The target was a KipI-family sensor histidine kinase inhibitor from Dokdonia.

Target sequence: MYYHNVHIFKLGENSWSIQWKSVPSRSLLLFLLAVKKNLAKEFDAEIIHTYTEILLKYVTIDSLSGNTIEDRFREIIKATIPQEDQKTRVHRIPVCYESLFGDDLDAYLEKTSLTLNQLIELHTKPLYTVYFMGFLPGFPYLEGLDKRLHIERKSIPSQNVKKGSVAIGGKQTGIYPQDSPGGWYTIGHSPSILFDVSKKQPSPFKAGDAIQFYAIDAKEYQRIKNQALTETVFPILEEEDER

Starting binder: DDFDYFFADFLFEEFGKISFRSIYRVLQMLKEGKSVDEFSEEEKKALMVLVPGKKSGHELIQRIVDILLN

Computed backbone of the complex, before any changes:
Amino acid sequence: MYYHNVHIFKLGENSWSIQWKSVPSRSLLLFLLAVKKNLAKEFDAEIIHTYTEILLKYVTIDSLSGNTIEDRFREIIKATIPQEDQKTRVHRIPVCYESLFGDDLDAYLEKTSLTLNQLIELHTKPLYTVYFMGFLPGFPYLEGLDKRLHIERKSIPSQNVKKGSVAIGGKQTGIYPQDSPGGWYTIGHSPSILFDVSKKQPSPFKAGDAIQFYAIDAKEYQRIKNQALTETVFPILEEEDER
Amino acid sequence: DDFDYFFADFLFEEFGKISFRSIYRVLQMLKEGKSVDEFSEEEKKALMVLVPGKKSGHELIQRIVDILLN
């Protein structure tokens, strides 16, 4: 229950922060999303969330309430019920964990003292929670990376990380939706498309979704890549019941 | 569409962990003309979140800044 330990702050004339003192978790995220939905029903506002906070800005101010705006936020929070009966959407993302597909794979294994099989097992086992979409279209912020896989970013970033590169940096893992410089260790490559502006829904991911990686060999990689030349091939989407 | 060095360094490790209050405070300190030497360690982290917001690929950061400045 996330009705307590919530701090509400006014930030300027029309902006508010709603901050939970809880540590980030999937259950808190689902509650935040429900609160965000209910706030959007009542307020004409721009609303953004991160791990444990909501930022809200009014587009139109309504001062007719007998309560403070803060009191109204607390009422909405108290009335919010997470949708716990909804199925979790799981995107399965194929990854080829080979040196030709991950430029930093050998260095990563050396620095962490892991075998390739240990990396694959630890990287593919979790359901990674999508918290929010990042500053690049199609780049989800993920949570759930096993502590044994953590590594400080490279001291000298690569100039040319390829679209589809799967990488680890700090306490996070992710997949690059486009070519870019980057300082994370690339450990593999996915043929999946994370963003396509030509689609009705350009990104397959939503906050609250889960991502699970799975290992493929170079033959299967090429098969998926060839299919993607004629149509967008988003990650495989599965649904799992939450208990 | 291009990432810069901040994509690989600070932003992925710290973005989303810096509170909106800290970002707001730094924006106010910059508006007041205060020197970076006057910033706390948390405020310096918040400042670093803001710096890459002028580069390609930082739309969420720009939305946050736009919200907090108005």

All structures and outcomes here were computed, and none was confirmed by experiment.

## Step 1

The starting binder received proline in place of Phe12, valine in place of Ile18 and asparagine in place of Asp66. Phe12 had rested on target Phe139 and Trp184, while the other two only grazed the surface. These mutations were expected to improve binding, and the variant became the template for further changes. Pro12 held no steady contact, though binder Leu11 gained target Tyr141. The contacts did not explain the improvement.

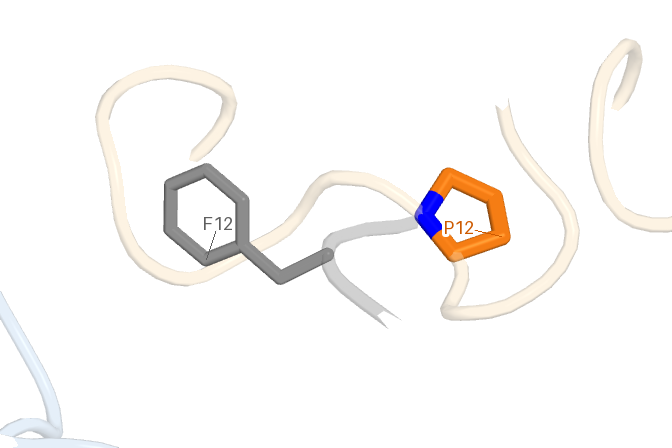
Proline (orange) in place of Phe12 (gray), with the old binder overlaid on the new pose and no target residue (blue elsewhere) close enough to draw. Here and below, any dashes link polar atoms that lie close in one sampled model; the discussion ignores those that don't recur across predictions.

## Step 2

Tyrosine went in place of Phe7, glutamate in place of Asp9, arginine in place of Lys17 and asparagine in place of Val18. Phe7 had touched target Leu136 and Ser180, Asp9 had hydrogen-bonded to target Tyr176, and the others had made little contact. As a result of these mutations, predicted affinity was lost, and the template stayed. The binder could not be placed reliably, leaving the cause open.

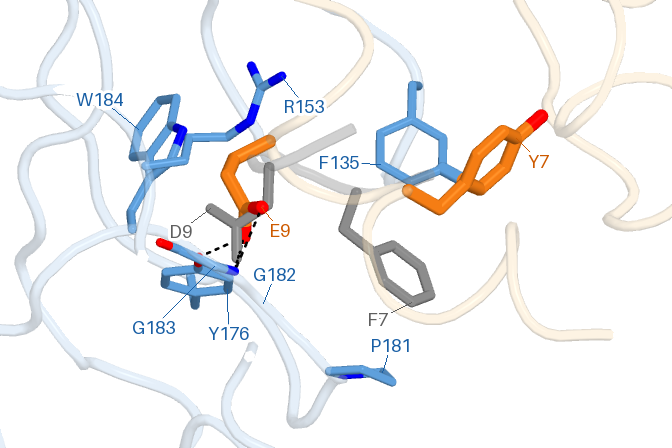
Glutamate in place of Asp9 and tyrosine in place of Phe7, near target Arg153, Tyr176 and Trp184.

## Step 3

This step put phenylalanine in place of Ala8, leucine in place of Asp9 and asparagine in place of Val18. Only Asp9, bonded to target Tyr176, had made more than glancing contact. The short version: likely worse binding, so none was kept. No dependable pose emerged. Steps 2 and 3 both removed Asp9 and introduced Asn18, making either a suspect.

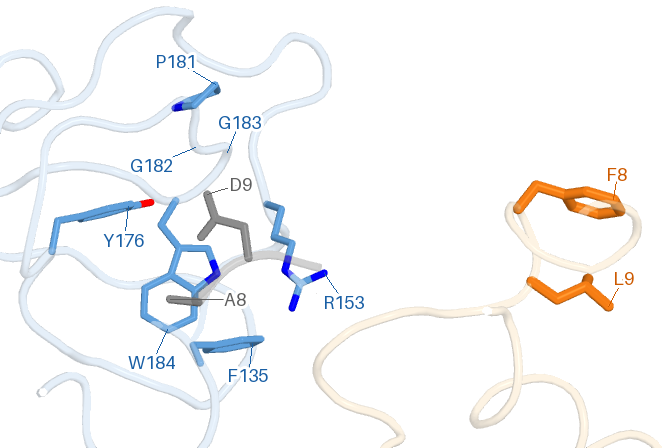
Leucine in place of Asp9 and phenylalanine in place of Ala8, overlaid on the earlier pose near target Phe135, Arg153 and Tyr176.

## Step 4

Threonine was tried in place of Phe7, which had lain against target Leu136 and Ser180, with methionine in place of Pro12, which had no stable partner. The variant gave a predicted affinity gain and became the template. The pose shifted: Thr7 met target Pro181 and Gly182, Met12 reached target Phe135, Phe139 and Tyr141, and binder Glu13 formed a salt bridge with target Arg153. Flexible, nonpolar methionine may have suited that aromatic cluster, although neither mutation was tested alone.

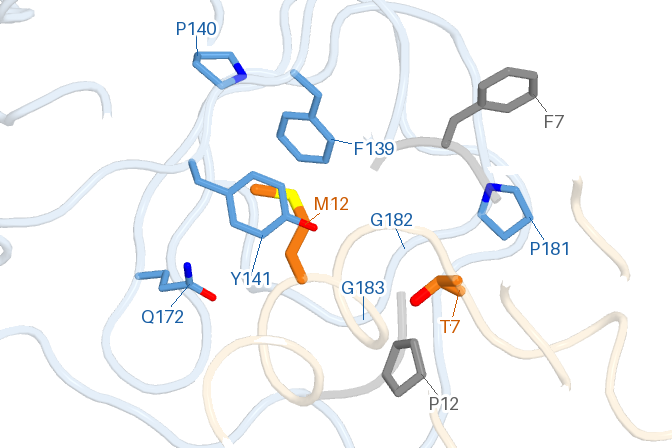
Threonine in place of Phe7 and methionine in place of Pro12, with the old binder overlaid on the new pose near target Phe139, Tyr141 and Pro181.

## Step 5

The mutations were asparagine in place of Tyr5, methionine in place of Ala8, threonine in place of Ser19 and glutamine in place of Glu59. Ala8 had touched target Leu136 and Phe139, Ser19 had brushed target Gln19 and Glu53, and the others had no lasting contacts. The set was expected to improve binding and was carried forward. Met8 lay against target Phe135 and Phe139, Thr19 settled on target Glu53, and Gln59 made a backbone-to-backbone hydrogen bond with target Gly134. Any of these could have helped.

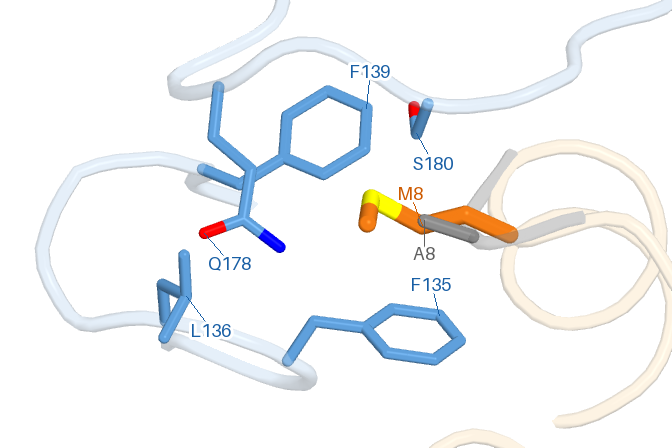
Methionine in place of Ala8, near target Phe135, Leu136 and Phe139.

## Step 6

Proline went in place of Gly16, a first-helix residue that had skimmed target Tyr51. As a result, predicted affinity was gained, and Pro16 joined the template. Its ring sat against target Tyr51 and Tyr141, and binder Glu13 gained contact with target Trp184. Proline probably supplied nonpolar surface that glycine lacked, and may have stiffened the backbone.

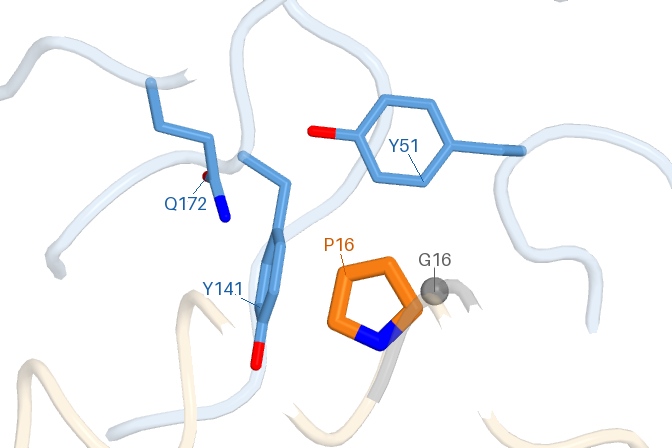
Proline in place of Gly16, near target Tyr51, Tyr141 and Gln172.

## Step 7

The template received leucine in place of Asp9, glutamine in place of Phe10 and phenylalanine in place of Tyr24. On the target, Asp9 had salt-bridged Arg153 and hydrogen-bonded to Tyr176 and the backbone of Gly183 and Trp184. Phe10 had leaned on target Arg153, and Tyr24 had bonded to the backbone of target Gly12. In short, binding was likely far worse, and the variant was dropped. Leu9 and Phe24 still touched the target but made none of those polar bonds, and Gln10 had no steady partner. The missing bonds plausibly drove the loss.

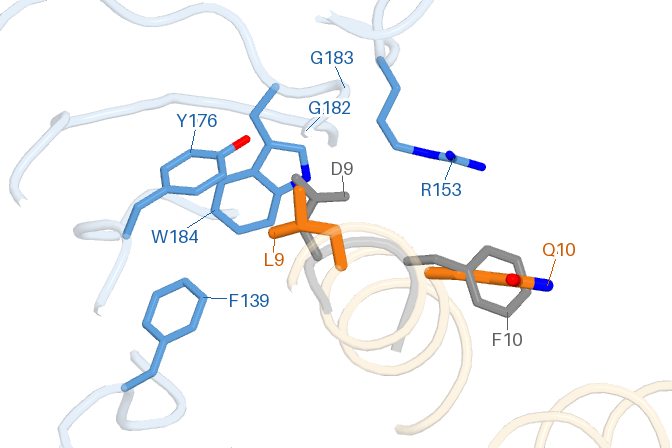
Leucine in place of Asp9 and glutamine in place of Phe10, near target Arg153, Tyr176 and Trp184.

## Step 8

Aspartate went in place of Glu13, which had salt-bridged target Arg153 and hydrogen-bonded to target Trp184 from the first helix. The variant came out near parity in predicted affinity and was not adopted. Asp13 kept both bonds, suggesting that the carboxylate mattered more than side-chain length.

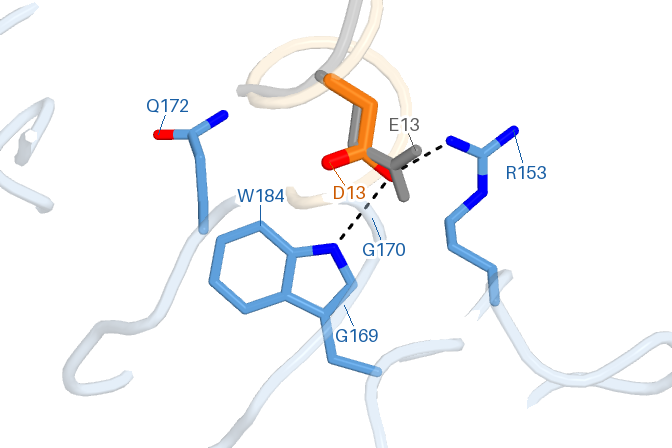
Aspartate in place of Glu13, near target Arg153 and Trp184.

## Step 9

Isoleucine was tried in place of Gly57, a loop residue that had grazed target Gly134, Phe135 and Leu136. It was expected to weaken binding, so glycine stayed. Ile57 added no firm contact, and binder Asp9 lost its packing against target Gly183. The loop may have needed glycine's backbone freedom.

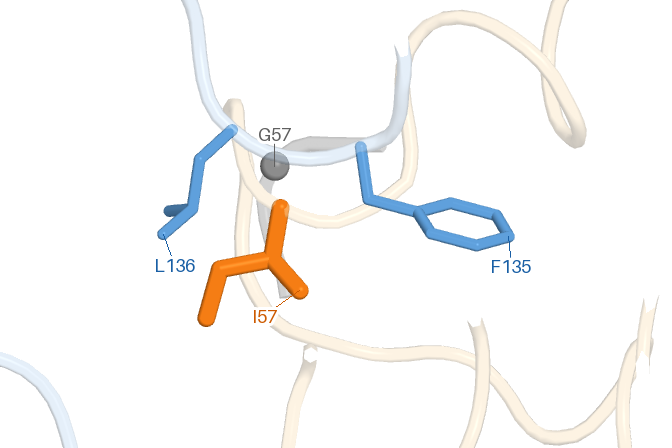
Isoleucine in place of Gly57, near target Phe135 and Leu136.

## Step 10

This step put tyrosine in place of Phe10 and leucine in place of both Phe20 and Ile64. Phe20, on the second helix, had covered target strand residues Ser17, Glu53, Ile54 and Leu55, plus Thr50. Phe10 had touched target Arg153, and Ile64 target Leu55. With these mutations, much predicted affinity was lost, and the template stood. Tyr10 and Leu64 kept their partners, whereas Leu20 gained target Ile48 but lost Ser17 and Ile54. Removing the broad ring seemed the likeliest cause, though it was not isolated.

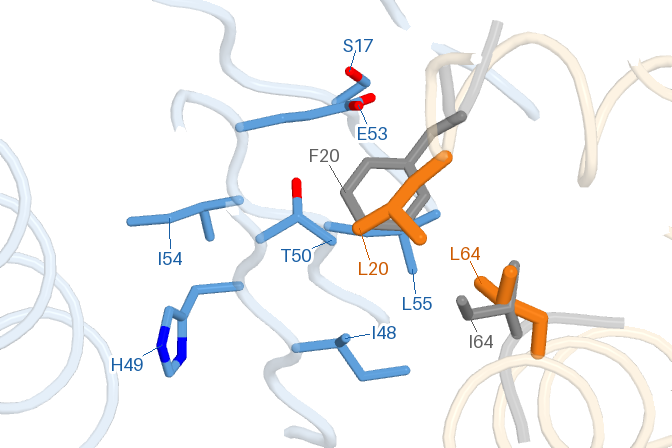
Leucine in place of Phe20 and Ile64, near target Ser17, Ile48, Ile54 and Leu55.

## Step 11

Isoleucine went in place of Arg25 and aspartate in place of Glu41, both helix residues without steady target contacts. The short version: likely much worse binding, and neither was kept. The pose became uncertain. Contacts offered no explanation, but both replacements favor helices less and might have unsettled the fold.

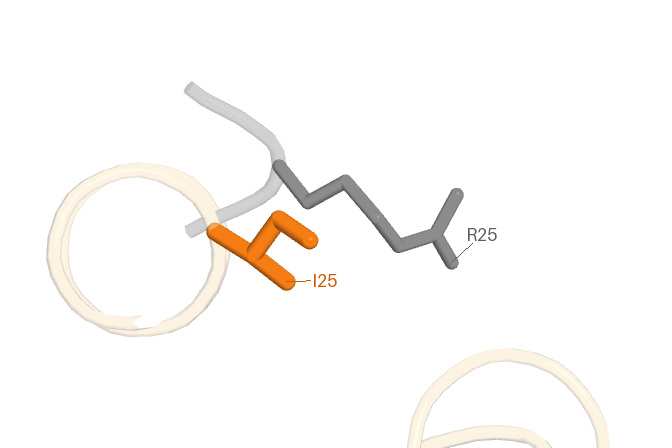
Isoleucine in place of Arg25, with no target residue close enough to draw.

## Step 12

Valine was tried in place of Pro52, a third-helix residue with no regular target partner. Predicted affinity was roughly at parity, and Pro52 remained. Val52 also stayed out of the interface, and contacts gained and lost elsewhere apparently balanced.

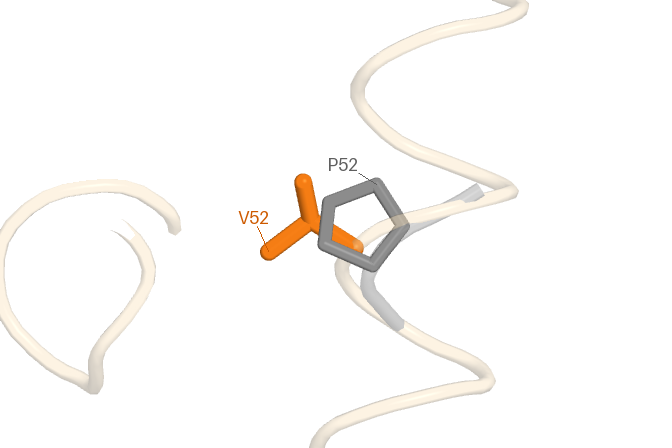
Valine in place of Pro52, with no target residue in drawing range.

## Step 13

The mutations were aspartate in place of Glu13, glutamate in place of Arg21 and isoleucine in place of Met48. Glu13 had held target Arg153 and Trp184, Arg21 had lain across target Phe9 and Leu11, and Met48 had no steady contact. The set was expected to weaken binding greatly and was discarded. No reliable pose was found. Since Asp13 alone had changed little, suspicion fell on the charge reversal at binder position 21 or on Ile48 in the binder's third helix.

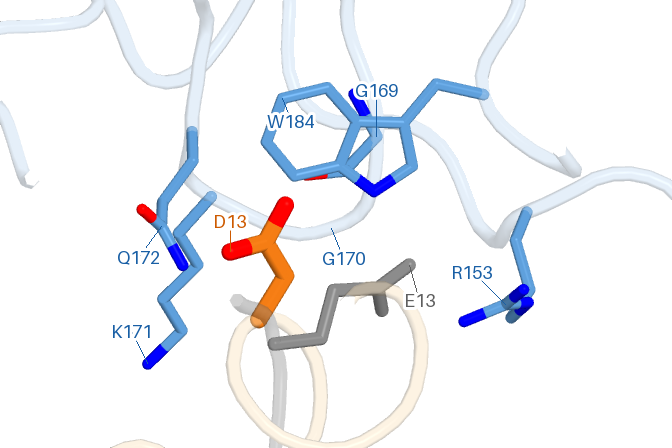
Aspartate in place of Glu13, overlaid on the earlier pose near target Arg153 and Trp184.

## Step 14

Aspartate in place of Glu13, the partner of target Arg153 and Trp184, returned with threonine in place of Ser56 and arginine in place of Leu60. Ser56 had brushed target Phe135, and Leu60 had nestled against target Ile48, Phe132 and Gly134. The result was a large loss of predicted affinity, leaving the template unchanged. The binder had no trustworthy placement, perhaps because Arg60 brought charge to a nonpolar patch.

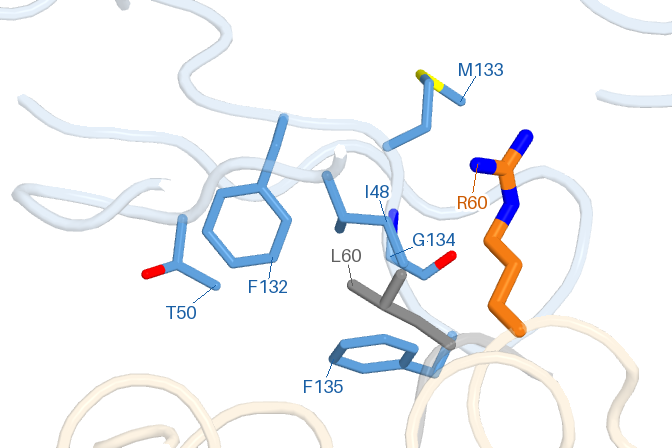
Arginine in place of Leu60, near target Ile48, Phe132 and Gly134.

## Step 15

Isoleucine went in place of Pro16, which had rested on target Tyr51 and Tyr141, and phenylalanine in place of the terminal Asn70, which had grazed target Asn14 and Lys57. In brief, binding was likely far worse, and both were dropped. The pose could not be resolved. Branched isoleucine may have fitted poorly where compact proline had sat, but Phe70 could not be cleared.

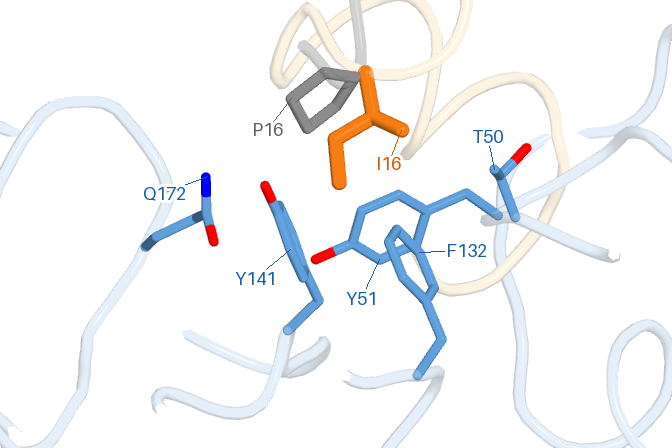
Isoleucine in place of Pro16, overlaid on the earlier pose near target Tyr51 and Tyr141.

## Step 16

Tryptophan was tried in place of Ser56, which had lightly touched target Phe135. The variant showed approximate parity in predicted affinity and was not adopted. Trp56 reached target Phe135 and Pro181, but binder His58 lost its hydrogen bond to the backbone of target Gly134, possibly offsetting the added packing.

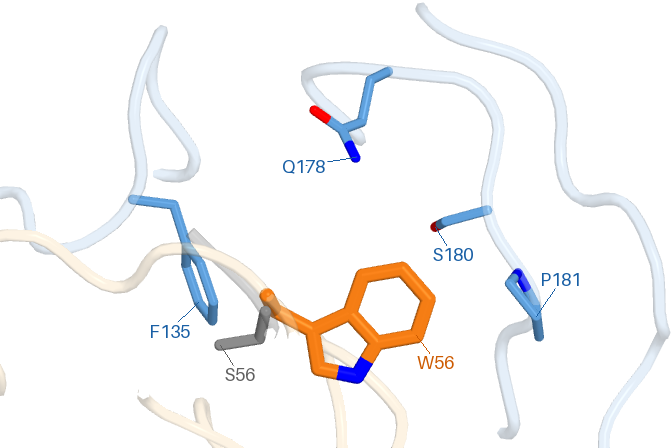
Tryptophan in place of Ser56, near target Phe135 and Pro181.

## What the predictions favored

The best design was the template from step 6, which combined the mutations of steps 1, 4, 5 and 6 and was predicted to bind far better than the start, with a confidently modelled interface.

Final binder: DDFDNFTMDFLMEEFPKVTFRSIYRVLQMLKEGKSVDEFSEEEKKALMVLVPGKKSGHQLIQRIVNILLN

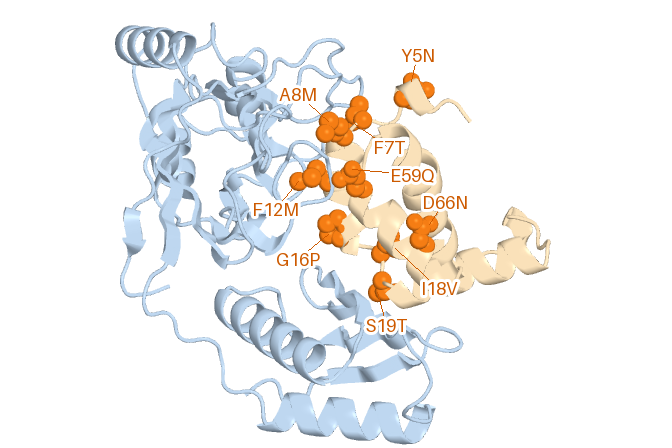
The final complex, with the target pale blue, the binder pale orange and side chains that differ from the start as orange spheres.

On the binder's first helix, the predictions favored acidic residues facing target Arg153 and Trp184: aspartate at position 9 and either acid at 13. The target's aromatic residues Phe135, Phe139, Tyr141 and Tyr51 were met by nonpolar binder residues Met8, Met12 and Pro16, of which only proline was tested alone.

Elsewhere, the favored binder kept aromatic Phe20 on the target's strands, Arg21 over target Phe9 and Leu11, and Tyr24 bonded to target Gly12. Its fourth helix laid aliphatic Leu60, Ile64 and Ile67 across target Ile48 and Leu55, and paired Arg63 with target Glu46.

The predictions disfavored isoleucine at binder position 57 and gave no clear reward for bulk at 56. With less certainty, since the mutations came in groups, they argued against replacing the binder's Asp9 or Pro16, shrinking Phe20, reversing the charge of Arg21 or putting charge at 60. Even Arg25 and Glu41, outside the modelled interface, were not safe to change together.